Side-chain changes in a minibinder directed at a bacterial Rieske domain-containing protein

The target was a bacterial Rieske domain-containing protein, or one domain of it, with the sequence: MLHMATWEKICSIADIPQGQRKSFPLGALDILVVSAGKHFYACSNECPVGGESLEDGDLQGHVMRCQAHSCRTDLSNGKCLSEADLEIAIFPLELRDGWIWVKA

The starting minibinder had 91 residues: QSAGEEIQERLQSLLDSGVSLEEAGRRVKAEISDEDDLFWLAAVLANRIAQAGGSEATDPMYEQIKEEDFEKAWNAIMQFLAENPEEFAGQ

Here is the predicted structure of the unmutated complex.
Amino acid sequence: MLHMATWEKICSIADIPQGQRKSFPLGALDILVVSAGKHFYACSNECPVGGESLEDGDLQGHVMRCQAHSCRTDLSNGKCLSEADLEIAIFPLELRDGWIWVKA
Amino acid sequence: QSAGEEIQERLQSLLDSGVSLEEAGRRVKAEISDEDDLFWLAAVLANRIAQAGGSEATDPMYEQIKEEDFEKAWNAIMQFLAENPEEFAGQ
Repeated sequence: MLHMATWEKICSIADIPQGQRKSFPLGALDILVVSAGKHFYACSNECPVGGESLEDGDLQGHVMRCQAHSCRTDLSNGKCLSEADLEIAIFPLELRDGWIWVKA
Repeated sequence: QSAGEEIQERLQSLLDSGVSLEEAGRRVKAEISDEDDLFWLAAVLANRIAQAGGSEATDPMYEQIKEEDFEKAWNAIMQFLAENPEEFAGQ
């Protein structure tokens, strides 16, 4: 079956308190939703260096420091700050009807 | 316990005591000085309006939150609540 990106209802806005994050399985993907600064972000829950879960890392603003390697990833654009040319997927996110929706 | 979680608990405590959503929002806002927390409060209030059946009214609120304009988002929320003195559901 060919996978086509679709908007999916992920969680309530209230489920992600300011400065926090939570991962959500979506088919084969593991989506990390982050409330940081004045924004919500959606990205792959995988460290770009080793593929480890980012959810348990140290979140400072929209920069996540991976627990396994201490590499830093900017979750607003998916770029690894610690190693050139590495990145993770960023997904479109919308606030609708009291929910966080992600297109993946 | 994060600041966002404290804000949710404070807001709910006021609502449980019978304070309207408009008044509860104003009281909680008065206790917040961090702009990121203020934006999150606006998002939570818009969420409650949408969940109470006000989904059509929340598009401009969400847009202002996305544009990082707290004052516009806040004014839209407060205007809606003032024009609808009882929350849509609250059930």

The site centred on a nonpolar patch formed by target residues Ile13, Ala14 and Pro17. It was flanked by Gln18, Gly37, Lys38 and His39, and by the stretch from Leu95 to Gly98. Helix 3 of the binder supplied most of the contacts, supported by helices 1 and 4 and the loop residue Glu68. All structures and binding outcomes described here were computational predictions rather than measurements. Each trial was compared with the parent sequence, meaning the best design up to that point, and only mutations from variants that came out ahead were carried forward.

The first trial made the mutation A50L in helix 3, where the binder's alanine rested against target Asp97. The variant was predicted to bind far more weakly and could not be placed reliably on the target. Leucine may have been too bulky to fit beside this loop.

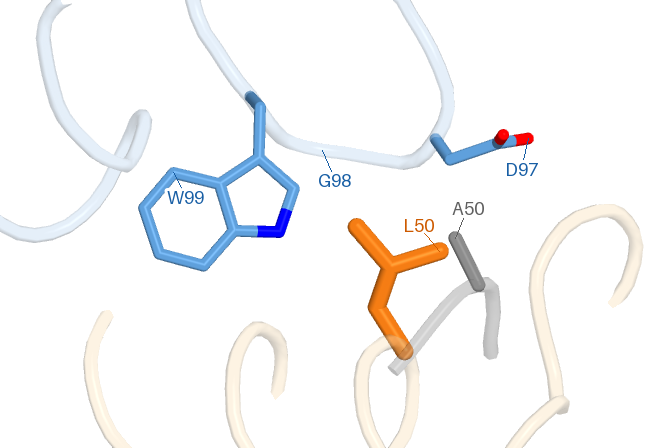
The A50L mutation near target Asp97, Gly98 and Trp99, with the old side chain in gray, the new one in orange and target residues in blue. Here and below, any dashes link polar atoms that lie close in one sampled model; the text counts only contacts that most of the models share.

Trial 2 introduced W40Y, also in helix 3. The tryptophan lay against target Pro17 and Gln18 and formed a hydrogen bond to the backbone of Ile16. This variant came out ahead in the prediction and became the parent sequence. Tyr40 lacked the hydrogen bond but kept the other contacts and also reached target Phe40, suggesting that the smaller aromatic side chain fitted this surface better.

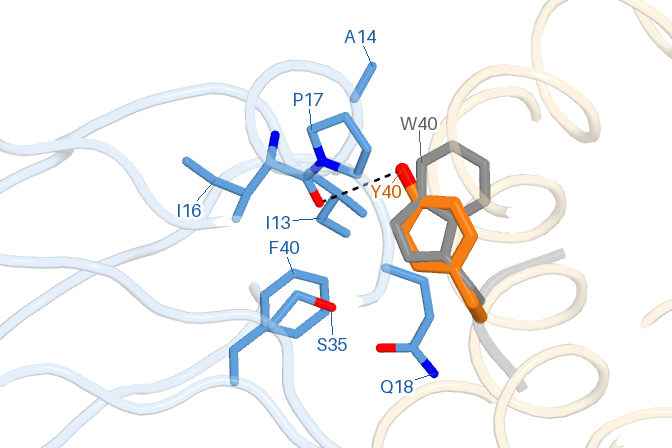
W40Y with target Ile16, Pro17, Gln18, Phe40 and nearby residues.

Trial 3 combined F39K in helix 3 with T58D in helix 4. Binder Phe39 leaned on target Lys38, while Thr58 only grazed target Asp97. The pair was predicted to destabilize the complex greatly, and no dependable arrangement emerged. Each mutation brought a charge near a like charge on the target, so either could have caused repulsion.

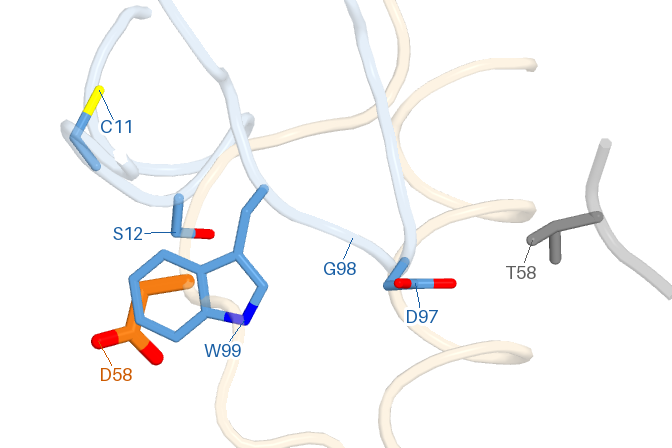
T58D overlaid on the parent's pose, near target Ser12, Asp97 and Gly98.

In trial 4, Q8D in helix 1 accompanied N47M in helix 3. Binder Gln8 touched target Ala14 and hydrogen-bonded to its backbone, and Asn47 contacted target Ile13 and Gly98. The prediction put this variant far behind, with its position on the target uncertain. Aspartate is shorter than glutamine and lacks its hydrogen-bond donor, although this trial alone could not separate the two mutations.

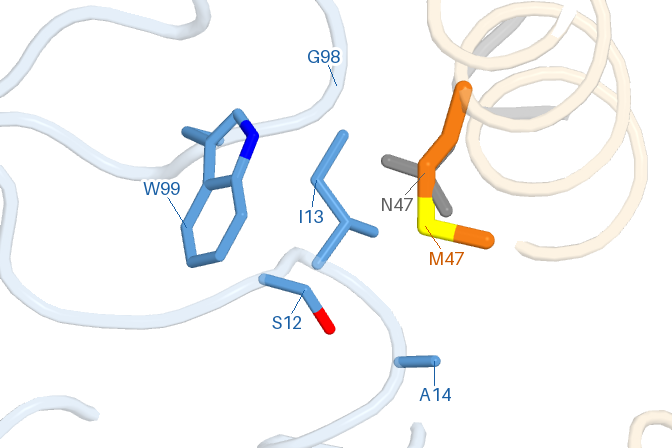
N47M beside target Ile13, Ala14 and Gly98.

Trial 5 changed Gln8 alone, with Q8L replacing the glutamine that bonded to target Ala14. Much weaker binding was predicted, without a well-defined complex. Leucine offers nonpolar surface but no side-chain hydrogen bond, which pointed to a role for the amide.

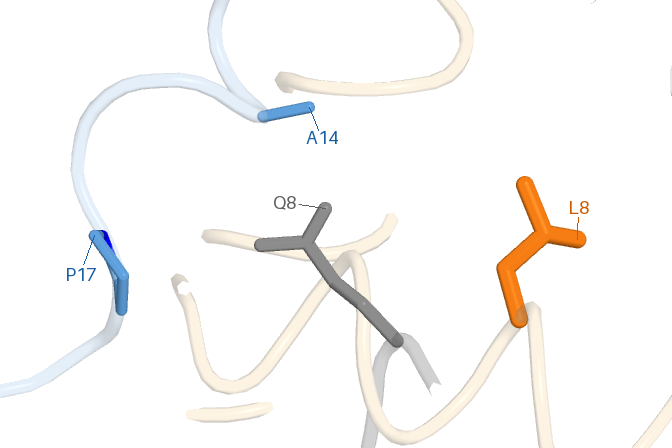
Q8L superimposed on the parent's pose, with target Ala14 and Pro17.

Trial 6 paired G4A in helix 1 with F39W. Binder Gly4 made only glancing contact with target Pro17 and Gln18, and Phe39 lay along target Lys38. The variant fell far behind in the prediction, and its contacts could not be assigned. Both mutations added bulk, so crowding at either position was plausible.

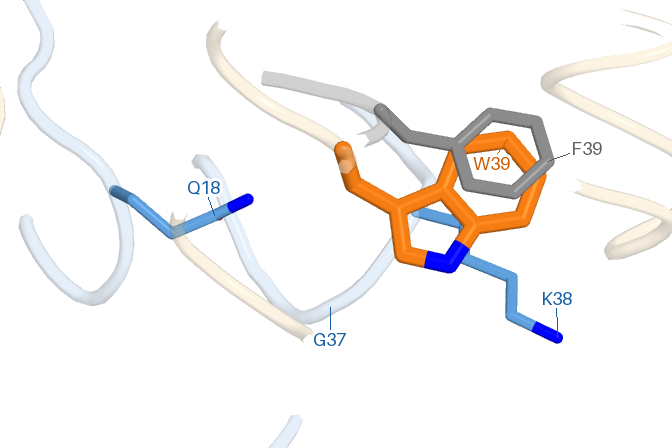
F39W next to target Gln18, Gly37 and Lys38.

Trial 7 placed D36I in helix 3. In the parent sequence, Asp36 touched target Gly37, formed a salt bridge with Lys38 and made a backbone hydrogen bond to Gln18. The mutation was predicted to destabilize the complex severely. Ile36 still lay against target Gln18 and Gly37, but both polar interactions were gone. A new salt bridge from binder Glu68 to target Lys38 apparently did not compensate.

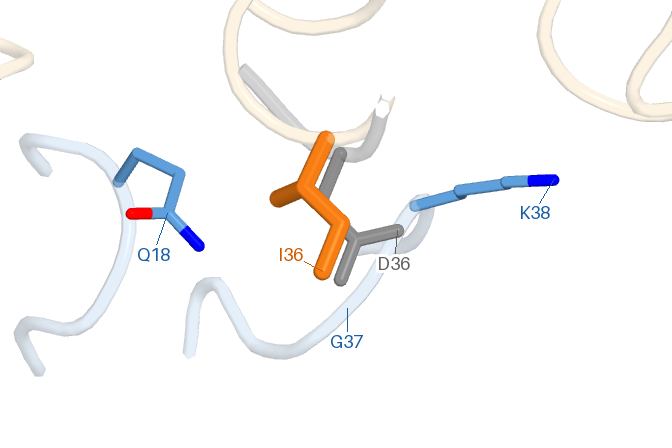
D36I with target Gln18, Gly37 and Lys38.

With D36L, trial 8 put another nonpolar residue in place of the aspartate that paired with target Lys38. It too was predicted to bind far more weakly, this time without a reliable placement. Together, the two substitutions suggested that a carboxylate suited this lysine-bearing loop better than a hydrocarbon did.

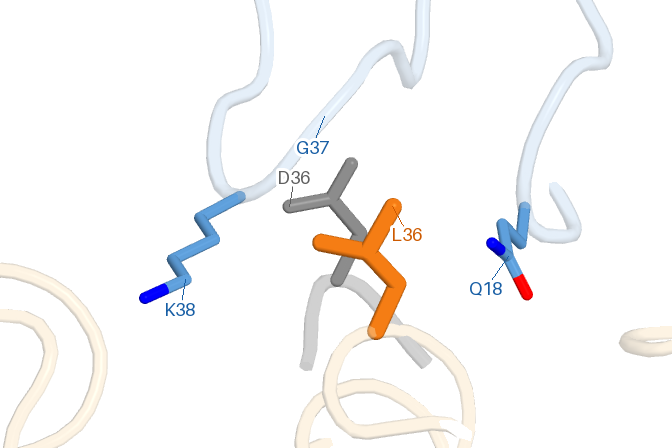
D36L alongside target Gln18, Gly37 and Lys38.

Trial 9 made two mutations in helix 4, T58S and Y62L. Whereas Thr58 scarcely reached target Asp97, binder Tyr62 sat against target Ile13, Leu95 and Arg96 and hydrogen-bonded to the backbone of Gly98. The variant came out far behind in the prediction, with no trustworthy binding geometry. Loss of the tyrosine's ring and hydroxyl seemed the likelier cause, though neither mutation was tested alone.

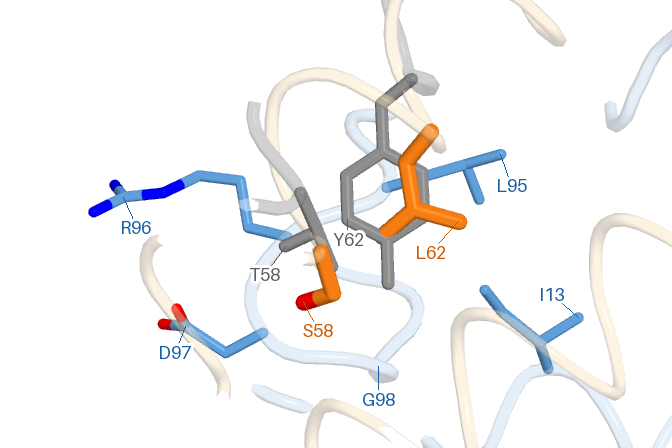
Y62L and T58S with target Ile13 and the stretch from Leu95 to Gly98.

Trial 10 returned to the glutamine bonded to target Ala14, making Q8M. A large destabilization of the complex was predicted, and the interface was left undefined. Methionine roughly matches glutamine in length and flexibility, so this result, like that for leucine, implied that the polar amide mattered.

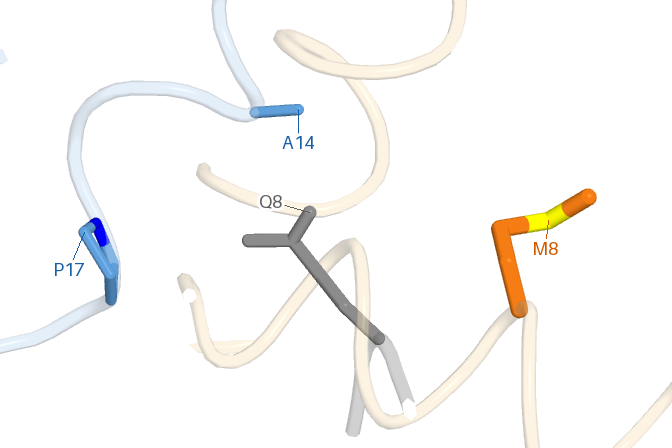
Q8M laid onto the parent's pose, beside target Ala14 and Pro17.

Trial 11 tested N47M by itself, replacing the asparagine that met target Ile13 and Gly98. The variant was predicted to bind far more tightly and became the parent sequence. Met47 kept both contacts and added target Ala14, probably because a flexible nonpolar chain covered this patch better than a short amide. The gain came even though binder Asp59 now lay near the like charge of target Asp97. It also implicated Q8D in the outcome of trial 4.

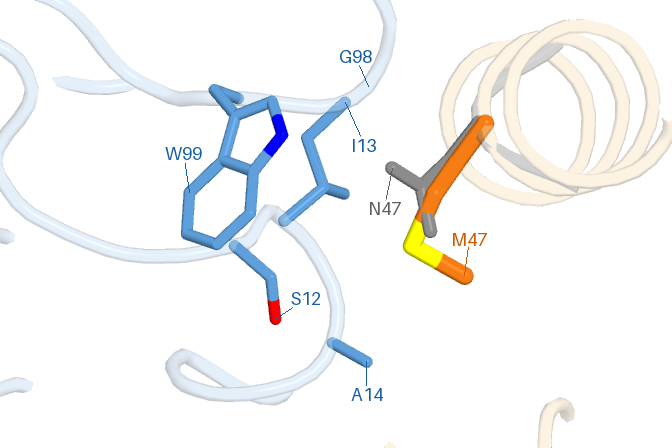
N47M among target Ser12, Ile13, Ala14, Gly98 and Trp99.

Trial 12 joined G4L, at the fringe of target Pro17 and Gln18, with Y62W, at the tyrosine that spanned target Ile13 and the Leu95 to Gly98 segment. Predicted binding was much weaker, and no credible complex was obtained. Tryptophan is larger than tyrosine and lacks its hydroxyl, but leucine could also have crowded position 4.

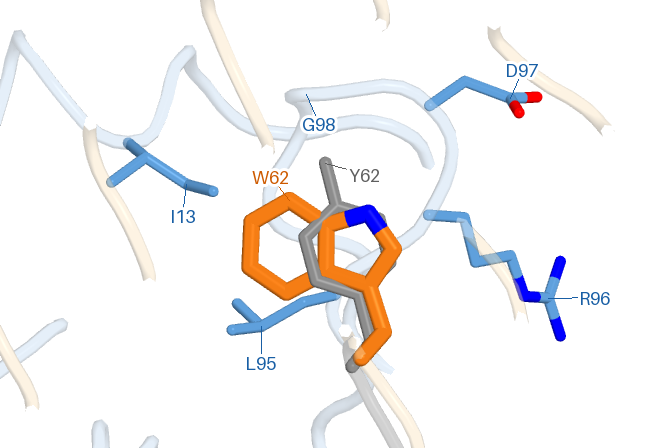
Y62W overlaid on the parent's pose, with target Ile13, Leu95, Arg96 and Gly98.

Trial 13 repeated A50L, opposite target Asp97, now with Tyr40 and Met47 in the binder. Once more the variant was far behind in the prediction and had no settled position. The same result in two backgrounds supported the inference that space there was limited.

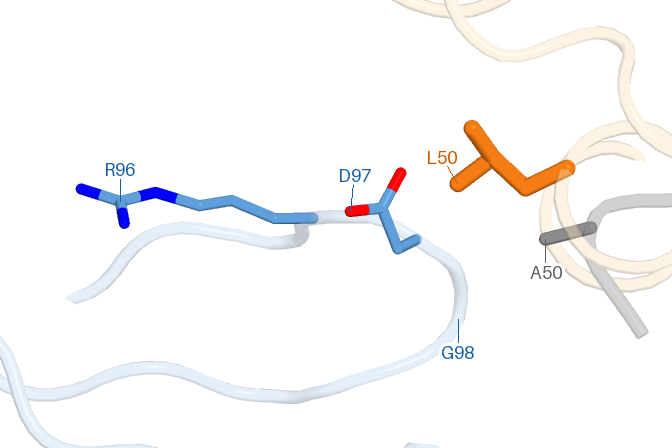
A50L beside target Arg96, Asp97 and Gly98.

In trial 14, M47L replaced the methionine covering target Ile13, Ala14 and Gly98. This was predicted to destabilize the complex strongly. Leu47 retained Ala14 and Gly98 but lost Ile13, and binder Tyr40 lost a hydrogen bond to the target Ile16 backbone that it had made in this parent sequence. Nonpolar character alone seemed insufficient without methionine's longer, unbranched chain.

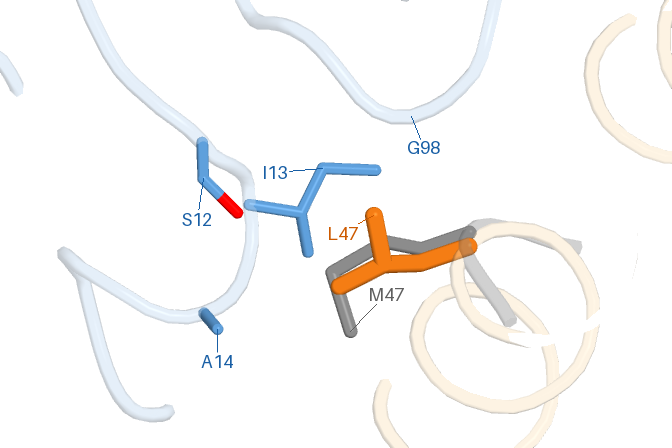
M47L with target Ser12, Ile13, Ala14 and Gly98.

Trial 15 restored tryptophan through Y40W. The tyrosine had contacted target Pro17, Gln18 and Phe40 and bonded to the backbone of Ile16. The variant was predicted to bind more weakly. Trp40 made that hydrogen bond and touched Ile16, Pro17 and Gln18, but missed target Phe40. As in trial 2, the preference for tyrosine appeared to follow the Phe40 contact.

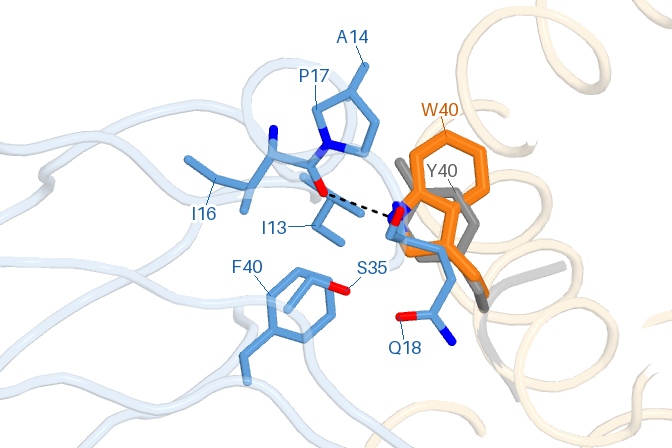
Y40W near target Ile16, Pro17, Gln18 and Phe40.

Trial 16 made T58H in helix 4, where the threonine lay just within reach of target Asp97. The variant was predicted to bind much more weakly, and its placement was uncertain. So slight an original contact did not explain the result, though the larger histidine ring may have crowded the target loop.

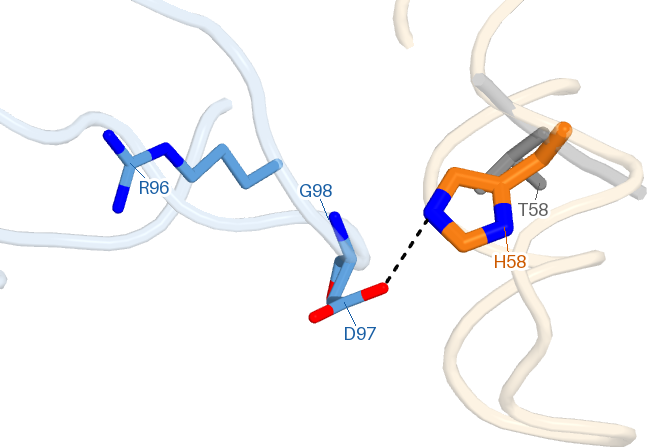
T58H with target Arg96, Asp97 and Gly98.

Trial 17 combined V44L in helix 3 with E87L in a loop. Binder Val44 only brushed target Ile13, and Glu87 had no consistent contact with the target. The variant came out ahead in the prediction, and both mutations were kept. Leu44 now rested on target Ala14, while Leu87 still had no steady partner. Binder Asp59 was no longer close to target Asp97, but the hydrogen bonds from Asp36 to target Gln18 and from Tyr40 to target Ile16 were lost. Added packing by Leu44 was a plausible explanation, although neither mutation was isolated.

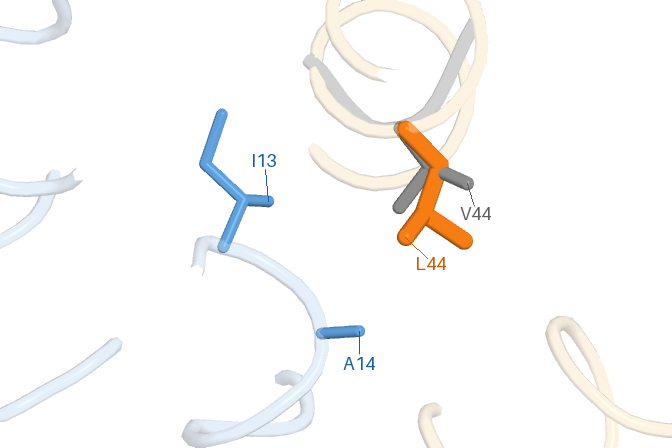
V44L beside target Ile13 and Ala14.

The variant from trial 17 was the best design overall. It carried W40Y, V44L, N47M and E87L, had a confidently modelled interface and was predicted to bind far more tightly than the starting minibinder. Its sequence was: QSAGEEIQERLQSLLDSGVSLEEAGRRVKAEISDEDDLFYLAALLAMRIAQAGGSEATDPMYEQIKEEDFEKAWNAIMQFLAENPELFAGQ

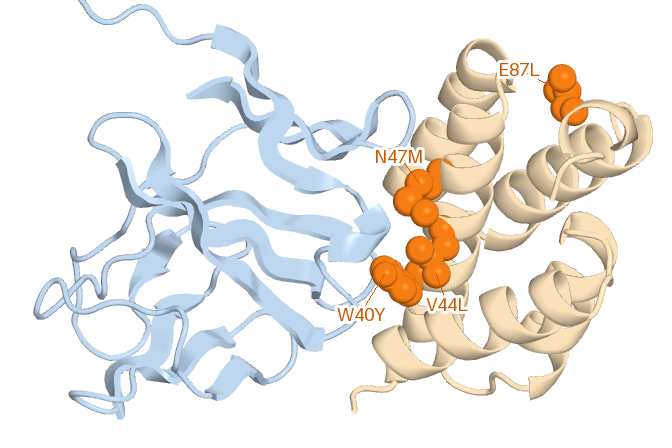
The whole final complex, with the target in pale blue, the binder in pale orange and the side chains that differ from the start as orange spheres.

Against this target, the predictions favored close coverage of the nonpolar patch by helix 3. Methionine at binder position 47 spanned target Ile13, Ala14 and Gly98 and was strongly preferred to asparagine or leucine. Tyrosine at position 40 met target Pro17, Gln18 and Phe40 and was preferred to tryptophan in two backgrounds. Leucine at position 44 added contact with target Ala14, though it was tested only together with E87L.

Around that patch, the predictions favored keeping polar partners: glutamine at binder position 8 for the backbone of target Ala14, aspartate at 36 for target Lys38, and tyrosine at 62 for the backbone of target Gly98 and the adjoining surface. Binder Glu35, Phe39 and Glu68 also met target Lys38, with Glu68 bonding to target His39. The case for Phe39 and Tyr62 was less direct, since each was changed only alongside another residue. The predictions argued against nonpolar replacements at positions 8 and 36, and against added bulk at positions 50 and 58, which faced the target loop bearing Asp97.